# Side-chain changes in a minibinder against an arsenical resistance operon repressor

The surface covered by the binder comprised one helix of the target, the loop leading into it, and a neighboring pair of strands joined by a short turn. The target was the arsenical resistance operon repressor from the Terrabacteria group, and the binder was a 65-residue minibinder that met it with its second and third helices.

Target sequence: MTVADAERVARVFKALGDPTRVRLLSLIAAGAGGEACICDLTEPVGLSQGTVSHHMKLLADAGLVTREQRGKWAYFALNGDAMDAAADSLRAV

Starting binder sequence: PPAYAVELRRLQRRYPGPLASEEEYWDATVGLGSVAEQAKDAGDPEIEAAALAFDQEVLETARRQ

Predicted starting complex, target first:
């Protein structure tokens, strides 16, 4: 594994290494059509929308979710290929 | 001053009223969430509360638009 590959893999696991972000991923996976509006994620995790937006940006920057802006509200879906790649990377250490 | 306190002032100046686009709501809330988390980690409840209060103000403005 190259240094660049290790850095990329580490960024993914760093994004996953927070209990709030794990809970957010689970809520998105359970959402209708496999997606969730940011407005619906705040109450289950008990955080402000800004704090949830911050966590969602960290997940999106790591490639674990996709964001679609629908008017004022962002919608998120899991990136299944990235989730599979992360699981594969964990098995390959 | 701590970097998160500087960032709070920057965000307050950049987003002083109605936002010009839907992407600004996302950008503003991401920035304020980052400030709040950094202030919390540093044990700075004054800046954390200010960031959370401004986040509510941004959200309320978004709902009225």
């Amino acid at each position: 594994m190259t240094v660049a590959d290790a850095e990329r893999v580490a960024r993914v696991f760093k994004a996953l290494g927070d209990p709030t972000r794990v809970r957010l991923l689970s809520l998105i996976a359970a959402g209708a059509g496999g997606e969730a509006c940011i407005c619906d994620l705040t109450e289950p995790v008990g955080l402000s929308q800004g704090t949830v937006s911050h966590h969602m940006k960290l997940l999106a920057d790591a490639g674990l979710v996709t964001r679609e802006q629908r008017g004022k509200w962002a919608y998120f879906a899991l990136n299944g290929d990235a989730m599979d790649a992360a699981a594969d990377s964990l098995r390959a250490v | 001053p701590p970097a998160y306190a500087v960032e709070l002032r920057r965000l307050q100046r950049r987003y002083p009223g109605p936002l010009a686009s839907e992407e600004e709501y996302w950008d503003a809330t991401v920035g304020l969430g980052s400030v709040a988390e950094q202030a919390k980690d540093a044990g700075d409840p004054e800046i954390e509360a200010a960031a959370l209060a401004f986040d509510q103000e941004v959200l309320e403005t978004a709902r009225r638009q």

All structures were predicted, and the binding outcomes were computed from them rather than measured. Each round applied one or more changes to the parent sequence, meaning the best design up to that point, and was compared with it.

## Binder helix 2 against the target strands

Round 1 introduced Y25F in binder helix 2, where the tyrosine lay against target K72. The change was predicted to be about neutral for binding, and the parent sequence was kept. F25 rested on target Q49 and W73, which suggested that an aromatic ring could serve here without its hydroxyl.

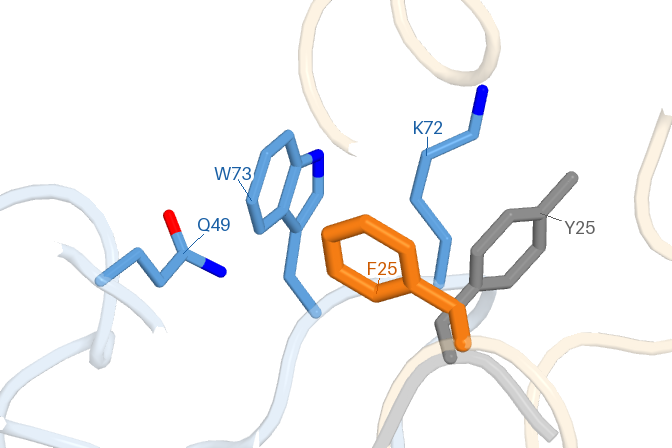
Y25F beside target Q49, K72 and W73, with the old side chain in gray, the new one in orange and target residues in blue. Throughout, dashed lines are the polar contacts of just the one model drawn; a bond that most other predictions lack is treated as absent in the text.

Round 2 tested W26Q, replacing a helix 2 tryptophan that touched S53 and K57 on the target helix as well as target R67, A74 and F76. Against the parent sequence, predicted binding was far weaker, and W26 stayed. The variant could not be placed reliably on the target. Glutamine probably lacked the broad, flat surface with which the indole bridged helix and strands.

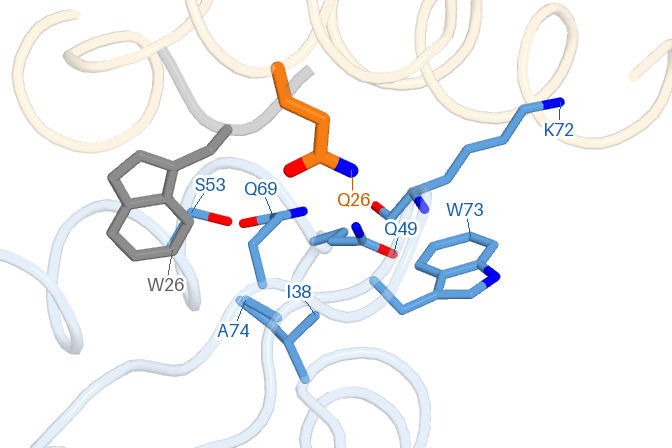
W26Q laid onto the parent pose, with target I38, Q49, S53, Q69, K72, W73 and A74.

Round 3 made E22A, shortening a helix 2 glutamate that leaned on G71 in the target turn. Under this change, the modelled affinity moved upward, and the variant became the parent sequence. A22 sat against target Q69 and K72, while binder W26 lost its contact with target A74. A small, helix-favoring residue may have fitted beside the turn more easily than a carboxylate with no charged partner.

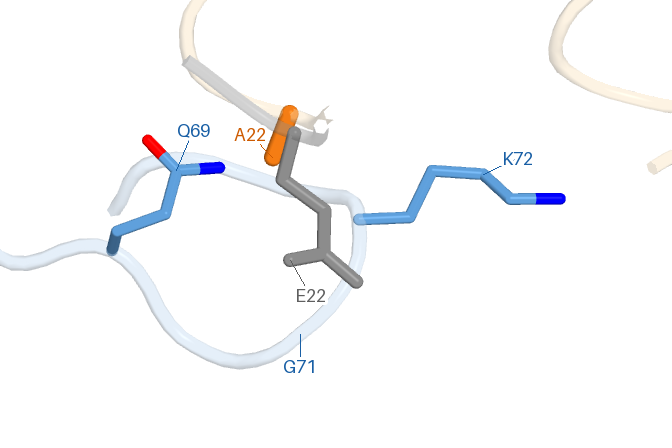
E22A with target Q69, G71 and K72.

## The target helix and its N-terminal end

Round 4 combined W26Q/D55Q. Binder W26 touched target S53, K57, R67 and F76, while D55, in binder helix 3, hydrogen-bonded to target S48 and the backbone of G50. For this pair, computed binding worsened sharply, and neither change was kept. No dependable pose emerged. Because W26Q had already been damaging alone, the round said little about D55Q.

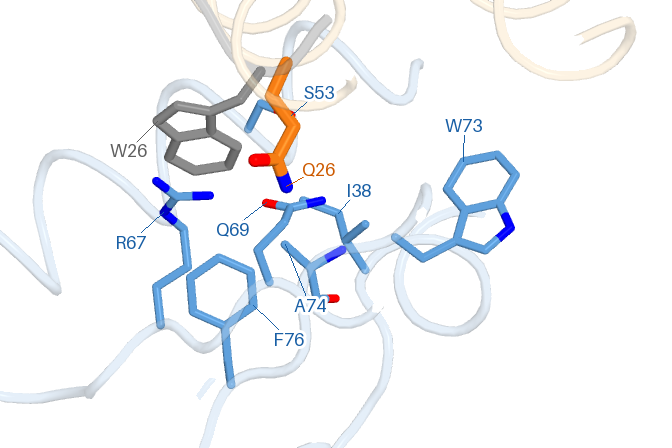
W26Q laid onto the parent pose, with target I38, S53, R67, Q69, W73, A74 and F76.

Round 5 tested D55H alone, putting an imidazole in place of the carboxylate that bonded to target S48 and G50. The change was a large predicted loss for binding and was dropped. The position of the binder became uncertain. Exposed backbone NH groups at the start of a helix favor a compact, negatively charged acceptor, a role that the bulkier, mostly neutral histidine probably could not fill.

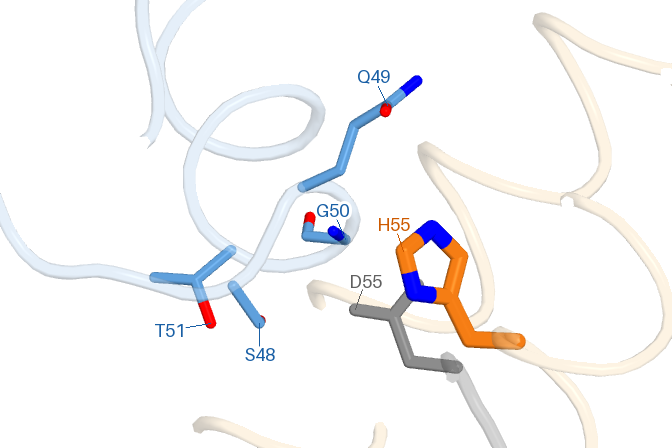
D55H with target S48, Q49, G50 and T51.

Round 6 introduced S34N/D55N. S34, in binder helix 2, only grazed target H54, and binder D55 held its hydrogen bonds to target S48 and G50. Relative to the parent sequence, modelled binding was much weaker, and the pair was discarded. There was no reliable complex to inspect. Asparagine has nearly the shape of aspartate, so loss of the charge was a plausible cause, although S34N could have contributed.

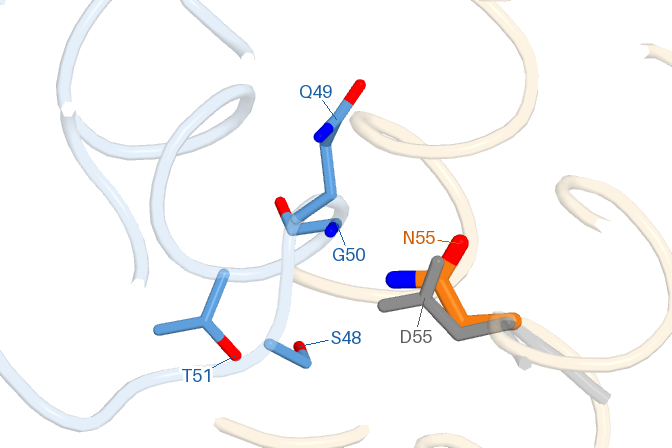
D55N laid onto the parent pose, with target S48, Q49, G50 and T51.

Round 7 tested G33H/D55N, pairing the same replacement of the hydrogen-bonding aspartate with a change at a helix 2 glycine that lightly touched target G50, T51 and H54. The predicted affinity moved steeply downward, and the parent sequence stood. No pose could be trusted. Histidine may have crowded the target helix, but its effect could not be separated from that of D55N.

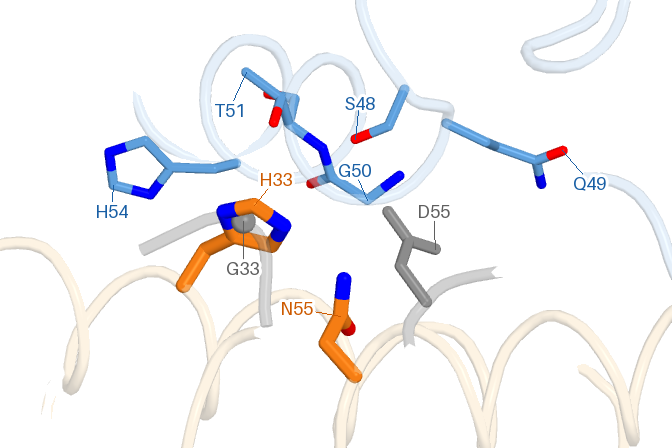
G33H/D55N with target S48, Q49, G50, T51 and H54.

Round 8 made D55T, offering a hydroxyl where the carboxylate had engaged target S48 and G50. With this change, expected binding worsened greatly, and D55 was retained. The binder again lacked a well-defined placement. Threonine is short and uncharged, and the result agreed with every other variant at this position in suggesting a need for the charge and geometry of aspartate.

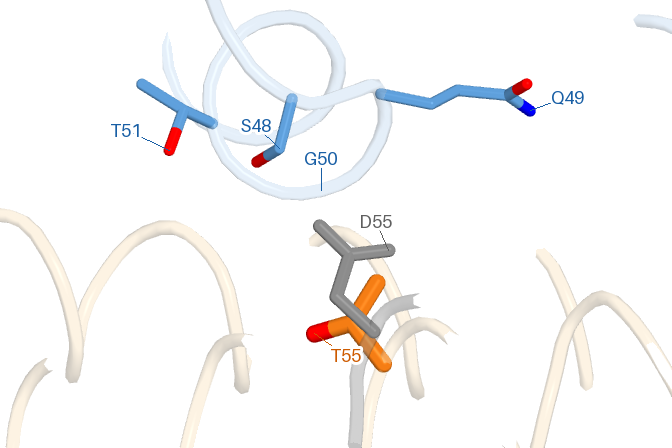
D55T with target S48, Q49, G50 and T51.

## Packing across the target helix and strands

Round 9 introduced W26M at the tryptophan lying on target S53, K57, R67 and F76. The change was a large loss for computed binding and was not carried forward. No convincing pose was obtained. Since both methionine and glutamine fell short, the site appeared to need the size and rigidity of the indole, beyond simple hydrophobicity.

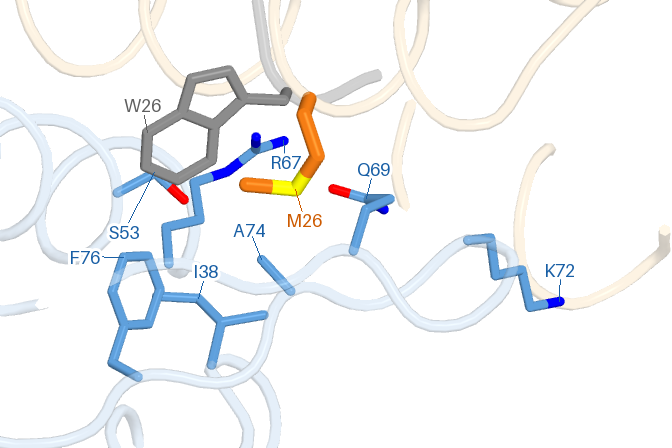
W26M with target I38, S53, R67, Q69, K72, A74 and F76.

Round 10 tested Y25K. In the current parent sequence, the tyrosine hydrogen-bonded to target Q49 and rested on target W73. Predicted binding was weaker than that of the parent, which was kept. K25 found no stable partner, and binder E37 lost its contact with target H54. Given that phenylalanine had been tolerated earlier, the ring seemed to be the useful feature, and a positive charge near target K72 may also have been unfavorable.

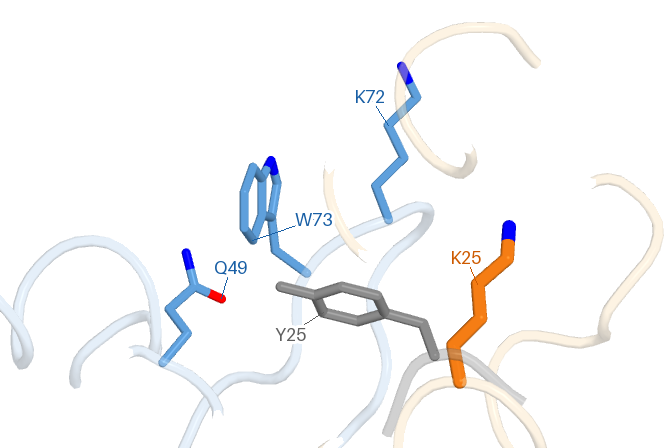
Y25K with target Q49, K72 and W73.

Round 11 combined E37P/L59R. E37, in binder helix 2, lay against target T51 and H54, and L59, in helix 3, against target W73. Under these changes, the modelled affinity fell a long way, and both were rejected. The arrangement of the complex was unresolved. Proline could have distorted the helix, and arginine could have put charge into a nonpolar contact, but neither was tested alone.

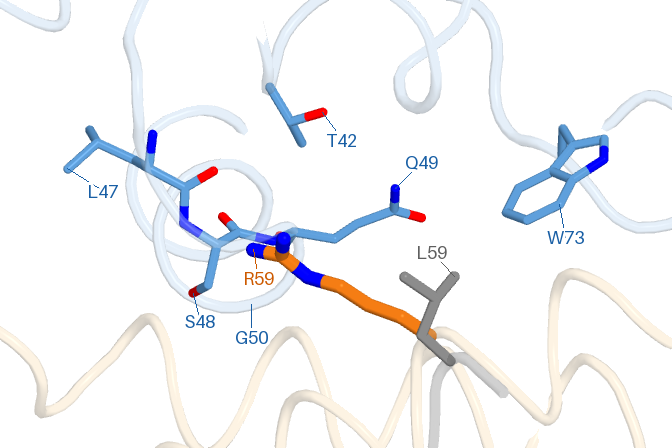
L59R laid onto the parent pose, with target T42, L47, S48, Q49, G50 and W73.

Round 12 made T29M, replacing a helix 2 threonine that hydrogen-bonded to target S53. Here predicted binding improved greatly, and T29M joined E22A in the parent sequence. M29 gave up the hydrogen bond and settled against target Q49 and G50. Its flexible nonpolar chain probably covered the surface left open by the glycine, and methionine also suits a helix better than the β-branched threonine.

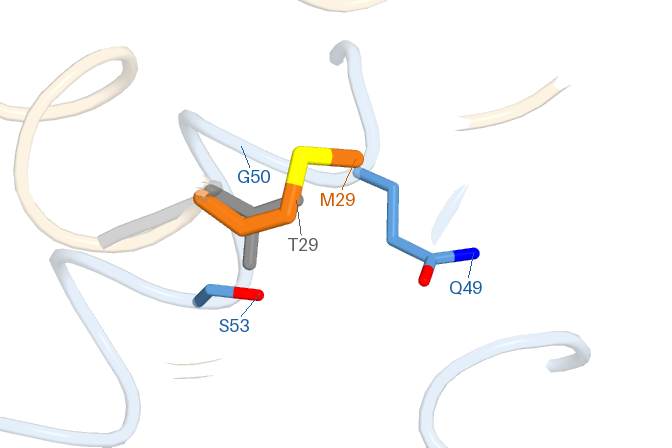
T29M with target Q49, G50 and S53.

## The rim of the interface

Round 13 introduced E23L in binder helix 2, where the glutamate formed a salt bridge with target R67. The change was a large loss for modelled binding, so E23 stayed. L23 made no lasting contact, the binder shifted, and contacts between binder W26 and target M56 and between binder R63 and target W73 disappeared. The salt bridge probably helped to hold the wider interface in register.

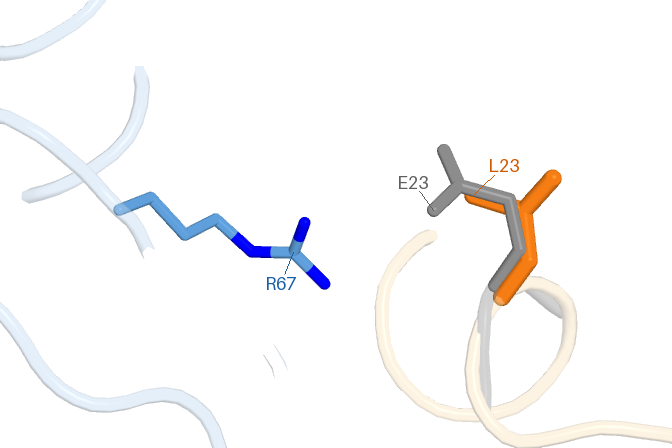
E23L with target R67.

Round 14 tested L52R at a helix 3 leucine that only brushed target S48 and T51. Compared with the parent sequence, computed binding was far weaker, and the leucine was kept. R52 gained a hydrogen bond to target T51, while binder W26 lost touch with target M56. These contacts did not readily explain so large an effect, although a positive charge near the start of the target helix may have been unfavorable.

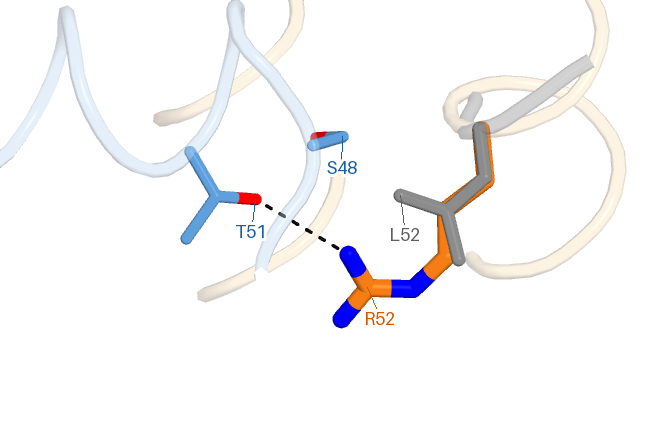
L52R with target S48 and T51.

Round 15 enlarged two alanines with A36I/A62W. A36, in binder helix 2, made marginal contact with target T51, and A62, in helix 3, hydrogen-bonded through its backbone to target K72. The predicted affinity moved upward, and both changes entered the parent sequence. I36 only skimmed target S48 and T51. W62 kept the backbone bond, added a hydrogen bond to the backbone of target K72, and lay against K72 and W73. The tryptophan was thus the likelier contributor, though this round alone could not establish it.

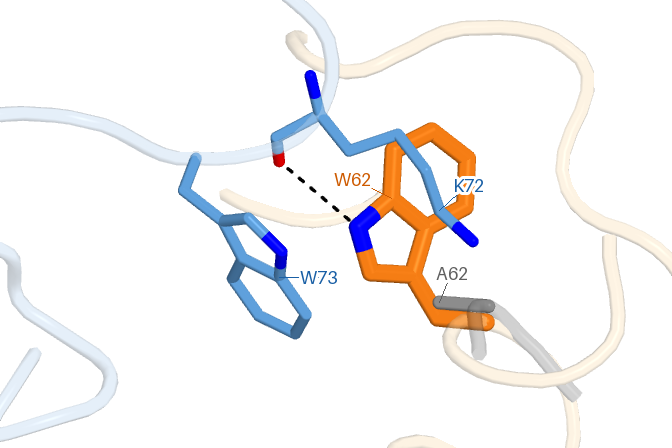
A62W with target K72 and W73.

Round 16 made V30D/E37L in binder helix 2, where V30 touched target S53 and K57 and E37 touched target T51 and H54. For this pair, expected binding worsened, and the parent sequence was unchanged. D30 hydrogen-bonded to target H54 and still met K57, whereas L37 reached only T51. Binder W26 left target M56, K57 and F76 for contacts with I38 and Q49 and a hydrogen bond to Q69. That rearrangement may have caused the loss, but it could not be assigned to either change.

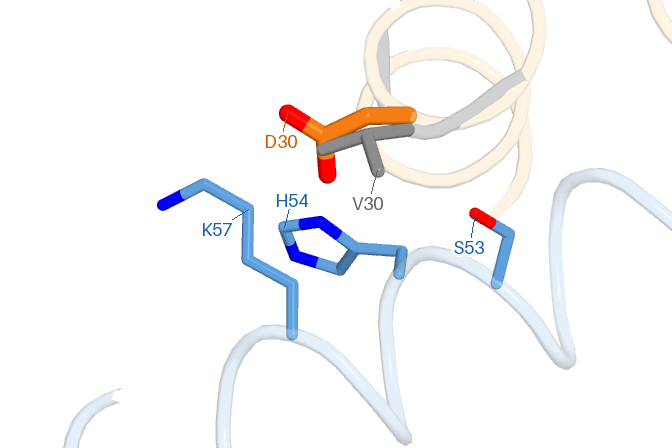
V30D with target S53, H54 and K57.

Round 17 tested E23I/E37W, replacing the binder glutamate paired with target R67 and the one resting on target T51 and H54. Together the changes were a large predicted loss for binding and were set aside. The binder could not be positioned with confidence. Removal of the salt bridge was a likely cause, as with E23L, though the bulk of W37 may have added to it.

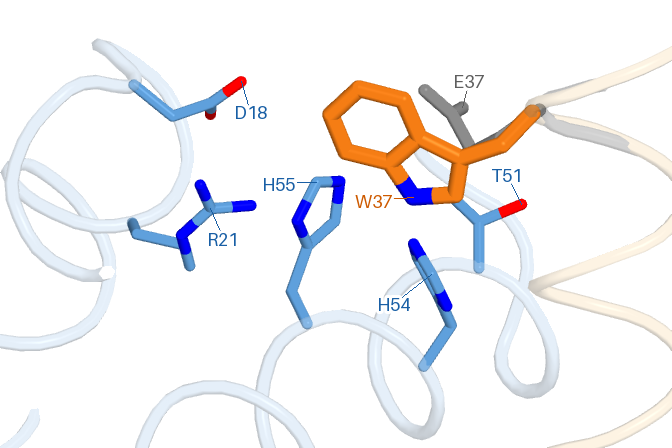
E37W laid onto the parent pose, with target D18, R21, T51, H54 and H55.

Round 18 introduced I36A, reverting the binder isoleucine that made slight contact with target S48 and T51. Against the parent sequence, predicted binding was about equivalent, and I36 remained. A36 grazed only target T51, and binder Y25 lost its packing against target Q49. Because this variant still carried W62, the result pointed to A62W as the main source of the gain in round 15.

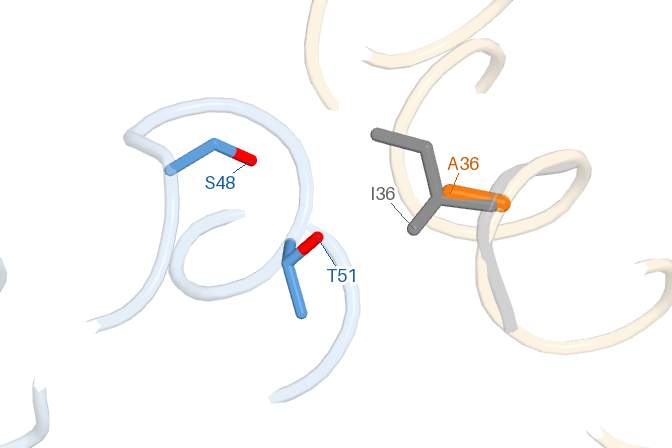
I36A with target S48 and T51.

## The interface as a whole

The best design came from round 15 and carried E22A/T29M/A36I/A62W. It was predicted to bind far better than the starting sequence, and its interface was modelled with confidence.

Final binder sequence: PPAYAVELRRLQRRYPGPLASAEEYWDAMVGLGSVIEQAKDAGDPEIEAAALAFDQEVLETWRRQ

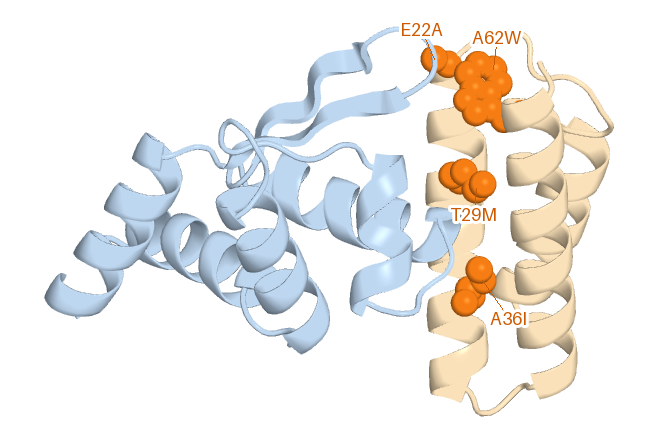
The final complex, with the target in pale blue, the binder in pale orange and the side chains that differ from the start as orange spheres.

The predictions favored a binder built on three anchors: a glutamate at 23 paired with target R67, a tryptophan at 26 spanning the target helix and strands, and an aspartate at 55 bonded to target S48 and the backbone of G50. Around these, they favored a small residue at binder position 22, an aromatic ring at 25, a methionine at 29 over target Q49 and G50, and a tryptophan at 62 against target K72 and W73. Binder position 36 accepted either alanine or isoleucine. Binder V30, E37 and L59 supplied further packing, but they were changed only in pairs, so their individual importance remained uncertain.

The predictions argued against replacing any anchor, and against lysine at binder position 25 or arginine at 52. They also gave no reason to pursue hydrogen bonds for their own sake: variants that added one at position 30 or 52 fared worse, whereas exchanging one for nonpolar packing at 29 gave the largest predicted gain.